The target is cytidylate kinase from Methanoregula boonei, an enzyme that phosphorylates cytidine monophosphate. The site considered here is mostly helical, with a few loop residues, and mixes charged and hydrophobic side chains.

Target sequence: MRITVSGLPGSGTTSLSRYLSERYGFTMISAGEVFRQCAKEHNMELAEFGRLAEKDPAYDKMIDARQKEIAEKSDNIIVEGRLSGWMVENADLKIWLFAPISCRLDRIVFRDQIADVETAKAITLEREHCEAIRYQQYYSIDINDHSVYHLILNSEHWGVDDLGKIVAAAIDQLKKTPFAAS

The binder is a 125-residue nanobody with the starting sequence: DVQLVESGGGLVQAGGSLRLSCAASGFTESTNSGYWGRQAPGKGREWVSGIFISEGSTAYASSVKGRFTISRDNAKNTLYLQMNNLKPEDTALYYCAKDLDVASYFESLDDYFYWGQGTQVTVSS

Here is the predicted structure of the unmutated complex.
Amino acid sequence: MRITVSGLPGSGTTSLSRYLSERYGFTMISAGEVFRQCAKEHNMELAEFGRLAEKDPAYDKMIDARQKEIAEKSDNIIVEGRLSGWMVENADLKIWLFAPISCRLDRIVFRDQIADVETAKAITLEREHCEAIRYQQYYSIDINDHSVYHLILNSEHWGVDDLGKIVAAAIDQLKKTPFAAS
Amino acid sequence: DVQLVESGGGLVQAGGSLRLSCAASGFTESTNSGYWGRQAPGKGREWVSGIFISEGSTAYASSVKGRFTISRDNAKNTLYLQMNNLKPEDTALYYCAKDLDVASYFESLDDYFYWGQGTQVTVSS
């Protein structure tokens, strides 16, 4: 079974992906881990590799293609990433994890030990805006088009254990009754 | 080679002013947002201000709003922070930062950014 977990920063995607990985013994791969692996293969520190990739968009496309290849060649895998629901076409379950900006900022501030929520908000919104433009330019993907996802969850009022149990019920149902393409 | 070099720090009396500069190399100023952060002794790094490429808009931490002004000179590839009405609590090591275009793969804000070495600002009472 192949599962994708996507969402904007601070939605809780890493926590949910880790929970599912531990519960089912699935391999977890993230876009950030793939990026770090690529930096290591080039014998570069992360910031140095990031600078190289900034000058040549082929590195972004390489990282996305590698994540897609790993997912397509693997079974029992969780692919965590902003574009993974778009890139992993043969995923059995595609999850979008939503949270309001105020909730996401509180999580980002706590996780990253940021003293000022207003500055964190401005930076986060700028990053999301720039990312959305880049996804449209590189892939003709509208990141706000959630039609590719099978399950959309709001993480504001649910802990990771609760979200994990909801997703587990969806997984159990899919094992009994796969999506109607059959 | 990518470098961010901050300058203009120093010792100043409360109520005084300083102007920080950040000379960038290896970045295209017109395609990257620019930022200032600071770290007081014994504390974590905090964000101070940002200037964004998409709209030329600016943002400020509530503690510095109205006193600090971020700006940039694209011809000189230099980011500035004008600090007025300085207070002792502004004492910190000040860093400039640039975002990485590919940092969208990361969840942590610290992983999104390339940081300079810092310049010390000390505000005496």

Residues are numbered sequentially along each chain, without an antibody numbering scheme. All structures and outcomes are computed, and none has been tested experimentally. Each mutant is made from, and compared with, the working design, meaning the highest-ranked sequence up to that point. Initially this is the starting nanobody, which cannot be placed on the target with confidence.

I53V, in CDR2, leaves the ranking about the same. Valine shortens the branched side chain by one carbon, but the binder still has no reliable placement, so there are no contacts to compare. The edit is not kept.

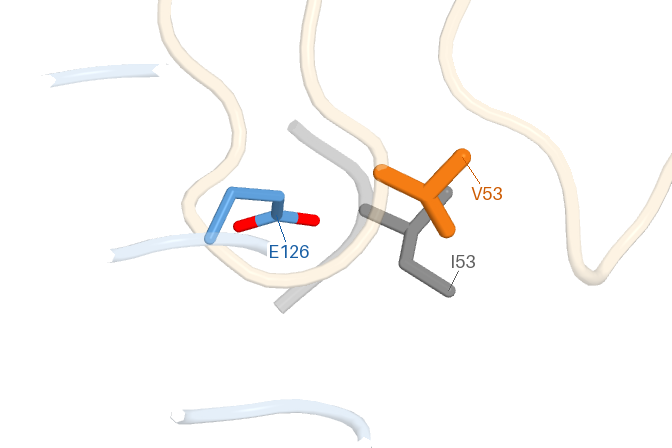
Close-up of I53V with target E126, showing the old side chain in gray, the new one in orange and the target residue in blue. Each close-up shows one of several predicted models, with close polar atoms joined by dashes; some don't hold up in repeat predictions, and the text doesn't count them.

F106L, in CDR3, makes no appreciable difference to predicted affinity. The docking is uncertain with either the aromatic ring or the smaller aliphatic group, and F106 stays.

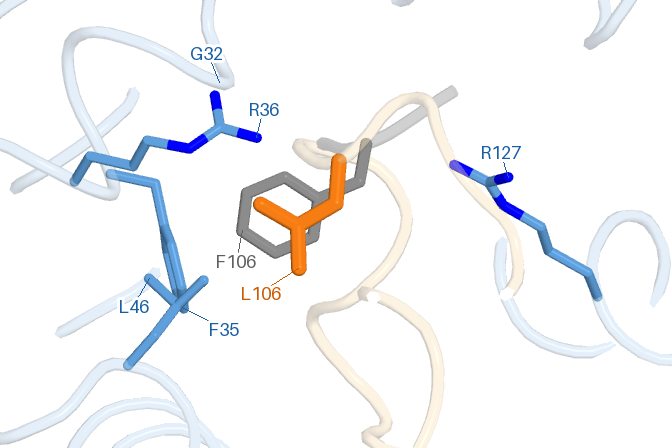
F106L with target F35, R36 and L46.

With E55R, in CDR2, the modelled interaction gets stronger. The binder now takes a defined pose, in which R55 forms a salt bridge with target E126 and a hydrogen bond to the backbone of target A122. The charge reversal plausibly turns repulsion from E126 into attraction. This mutant becomes the working design.

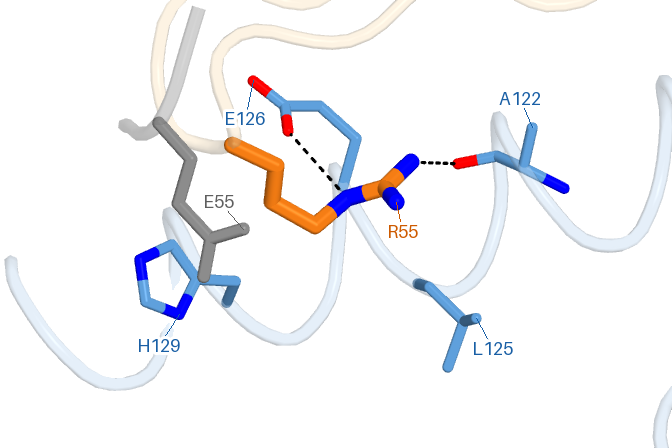
E55R with target A122, L125, E126 and H129.

S33N/A103G increases predicted affinity greatly. In CDR1, N33 keeps the hydrogen bond that serine made to target E126 and also packs against that residue. In CDR3, A103 only grazed target R82, R127 and E131, whereas G103 makes a backbone hydrogen bond to R127.

The pose also shifts. Binder L100 settles against target R51 and E54, and binder D101 gains a salt bridge with target R134, while binder V2, N32 and S54 lose contacts. Glycine may let the loop adopt a better-fitting conformation, but neither edit is tested alone, so the credit cannot be divided. Both are carried forward with E55R.

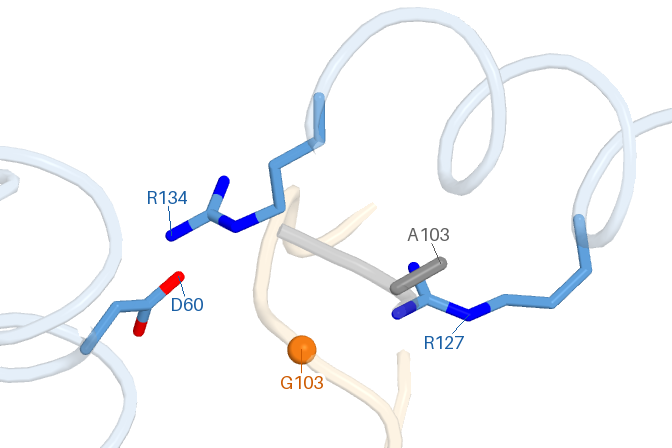
A103G with target D60, R127 and R134, the old binder laid onto the new pose.

D101R/S108Y, both in CDR3, ranks far lower. D101 paired with target R134 and made backbone hydrogen bonds to it and to target E54, while S108 only brushed target D112. The mutant has no dependable pose. An arginine facing R134 could be repelled, though the bulky tyrosine may also contribute. Neither edit is kept.

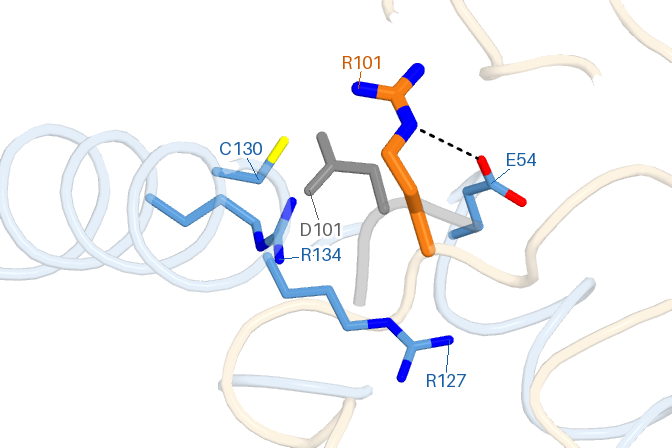
D101R with target E54, R127 and R134.

For S108D/Y114H, the modelled interaction gets much weaker. Y114, in CDR3, lay against target R51 and E54 and hydrogen-bonded to E54, but the mutant cannot be docked with confidence. Histidine may fall short of those partners, and aspartate at 108 would bring a negative charge near target D112. Either could be responsible, and both are discarded.

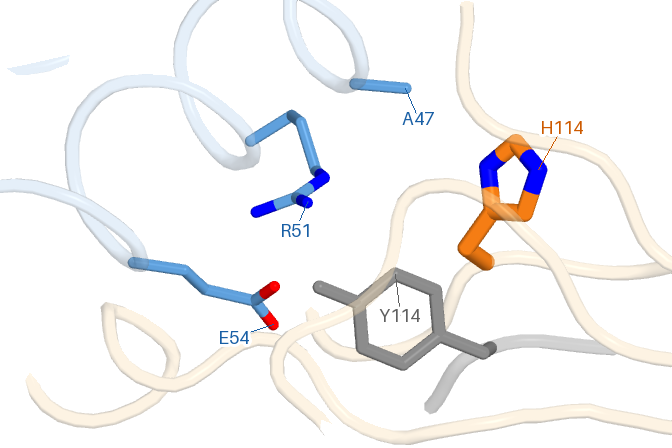
Y114H with target A47, R51 and E54.

Y112E, in CDR3, sharply decreases predicted affinity. Tyrosine rested against target R127, and glutamate keeps that contact while adding a salt bridge. However, the binder moves: its Y35 leaves target I123, its A61 leaves target D116, and its R55 loses the salt bridge with target E126. Binder D1 also approaches the like-charged target E48. The new ion pair apparently cannot offset this rearrangement, and Y112 is retained.

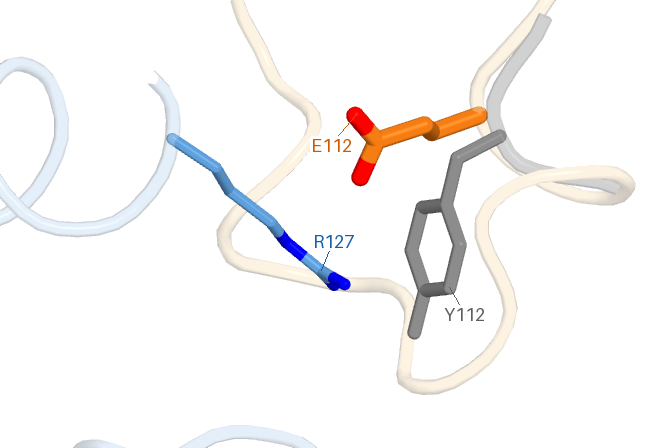
Y112E with target R127, the old binder superimposed on the new pose.

The CDR2 mutant S54R ranks about level with the working design. Serine made only glancing contact with target E126 and H129, and arginine does likewise with target C130 and I133. Elsewhere, binder T28 gains contact with target K55 while binder L100 and F106 lose some packing. Position 54 seems peripheral, and serine stays.

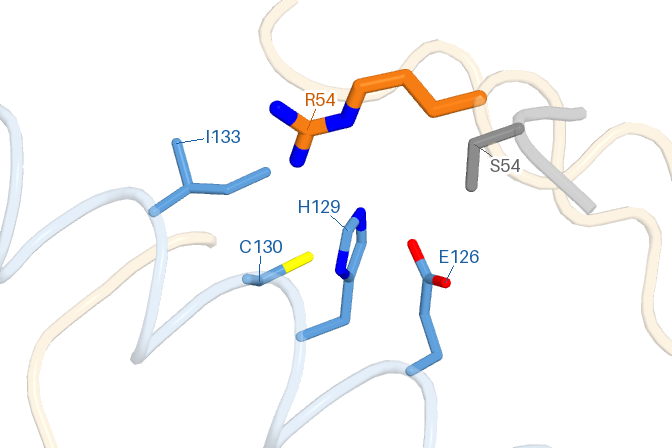
S54R with target E126, H129, C130 and I133.

L100Q, in CDR3, makes the modelled interaction far weaker. Leucine lay across target G50, R51 and E54, with its backbone hydrogen-bonded to target R127, and with glutamine no credible pose remains. Although R51 and E54 end in charges, their aliphatic stems offer a nonpolar surface, which probably suits leucine better than a polar amide. The edit is dropped.

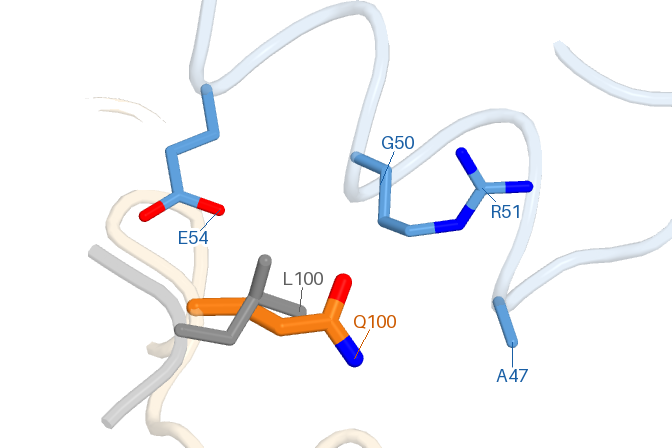
L100Q with target G50, R51 and E54.

Predicted affinity is essentially unchanged by D101E. The longer acid keeps the packing and backbone hydrogen bond with target E54 but loses the salt bridge and backbone hydrogen bond with target R134. Meanwhile, binder R55 gains contacts with target H129 and binder V102 loses some packing. The R134 pairing thus appears dispensable, at least when other contacts adjust. The working design keeps D101.

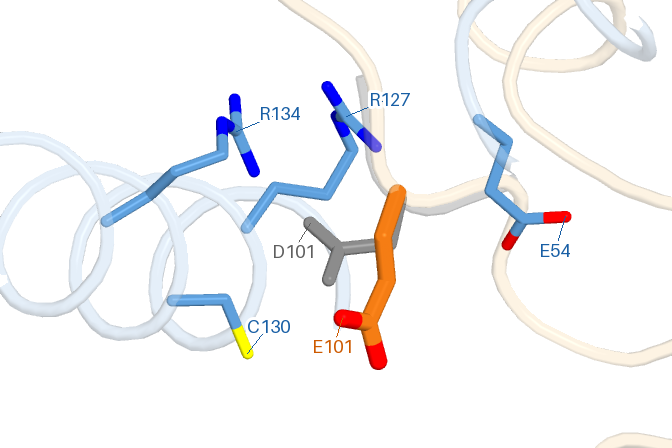
D101E with target E54, R127 and R134.

R55W ranks far lower and is rejected. It removes the arginine that paired with target E126, and the binder's placement becomes uncertain. Since neither glutamate nor tryptophan supports a defined pose here, the benefit of arginine probably comes from its positive charge and flexible reach rather than from bulk.

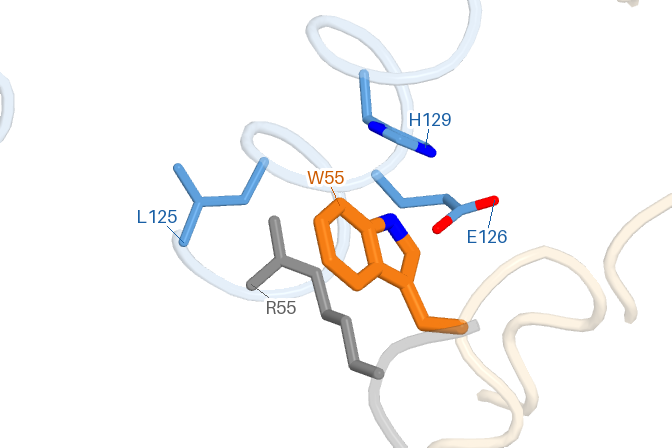
R55W with target L125, E126 and H129.

F106M/Y114W brings a large decrease in predicted affinity. F106 sat against the hydrophobic target residues F35 and L46, and Y114 against target R51 and E54, whereas the mutant has no trustworthy pose. Flexible methionine may replace a flat ring poorly, or tryptophan may be too large, but the two effects cannot be separated. Both original residues stay.

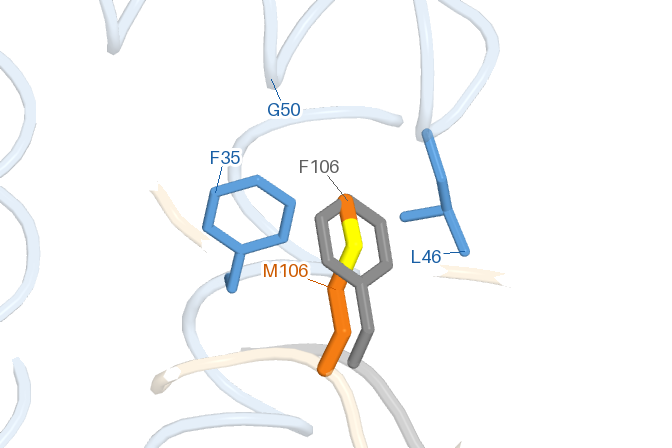
F106M with target F35, L46 and G50.

With G103E, the modelled interaction gets slightly weaker. Glycine's backbone hydrogen bond to target R127 gives way to packing against target D60 and Y135, with the new carboxylate close to target D60 and D64. Binder E107 also loses its salt bridge with target R36. There seems to be room for a side chain, with added packing perhaps partly offsetting charge repulsion. G103 is retained.

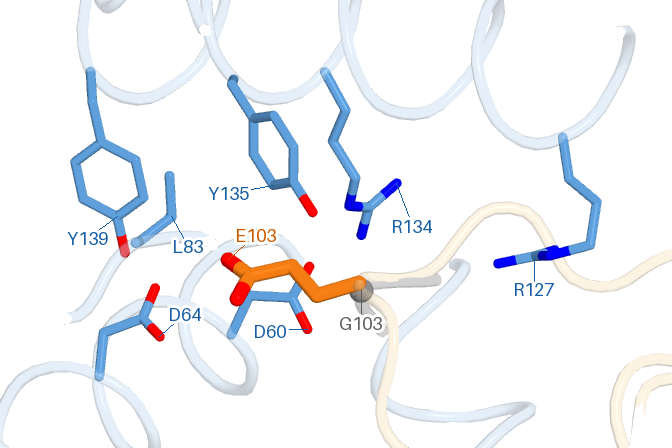
G103E with target D60, D64, R127 and Y135.

S108H increases predicted affinity. Where serine scarcely reached target D112, histidine hydrogen-bonds to it and packs against both it and target R111. Neighbouring binder E107 gains a backbone hydrogen bond to R111 but gives up its salt bridge with target R36, and binder F106 and Y114 lose some packing. The imidazole ring probably helps by spanning the gap while offering the aspartate a hydrogen bond donor. The edit is kept.

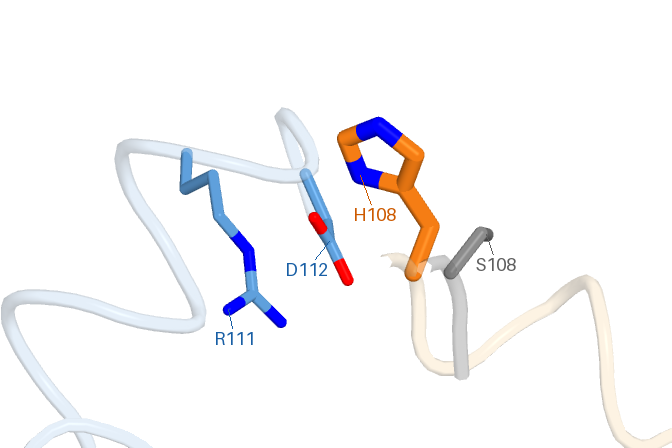
S108H with target R111 and D112.

The best design overall is S33N/E55R/A103G/S108H, which ranks far higher than the start and has a confidently predicted interface.

Its sequence is: DVQLVESGGGLVQAGGSLRLSCAASGFTESTNNGYWGRQAPGKGREWVSGIFISRGSTAYASSVKGRFTISRDNAKNTLYLQMNNLKPEDTALYYCAKDLDVGSYFEHLDDYFYWGQGTQVTVSS

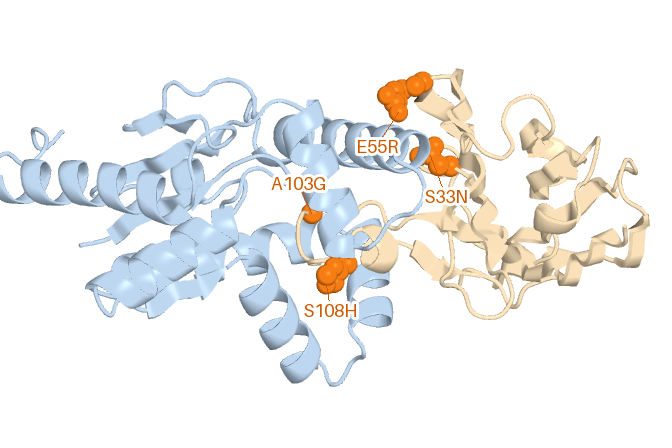
The whole final complex, with the target in pale blue, the binder in pale orange and side chains that differ from the start as orange spheres.

The predictions favor a binder that meets target E126 from both CDR1 and CDR2, with arginine at position 55 supplying a salt bridge and asparagine at 33 a hydrogen bond. Nearby, binder Y35, W47, L109 and F113 cover the hydrophobic target I123, although no mutant tests them.

CDR3 carries most of the interface. Here the predictions favor nonpolar leucine at 100 against target R51, tyrosine at 112 against target R127, and histidine at 108 against target R111 and D112. Either acidic residue serves at 101, and glycine at 103 is favored in combination with N33. Binder Y105 and F106 bring aromatic rings to target F35, and Y114 brings one to target R51, though Y105 is never varied and the case for keeping the other two rests on paired edits.

The predictions disfavor glutamate or tryptophan at 55, a polar amide at 100, glutamate at 112 and, mildly, glutamate at 103 beside the target's aspartates. Arginine at 101 and aspartate or tyrosine at 108 are suspect, but only from double mutants. On this charged surface, a new salt bridge appears to be favored only when the surrounding packing and pose can accommodate it.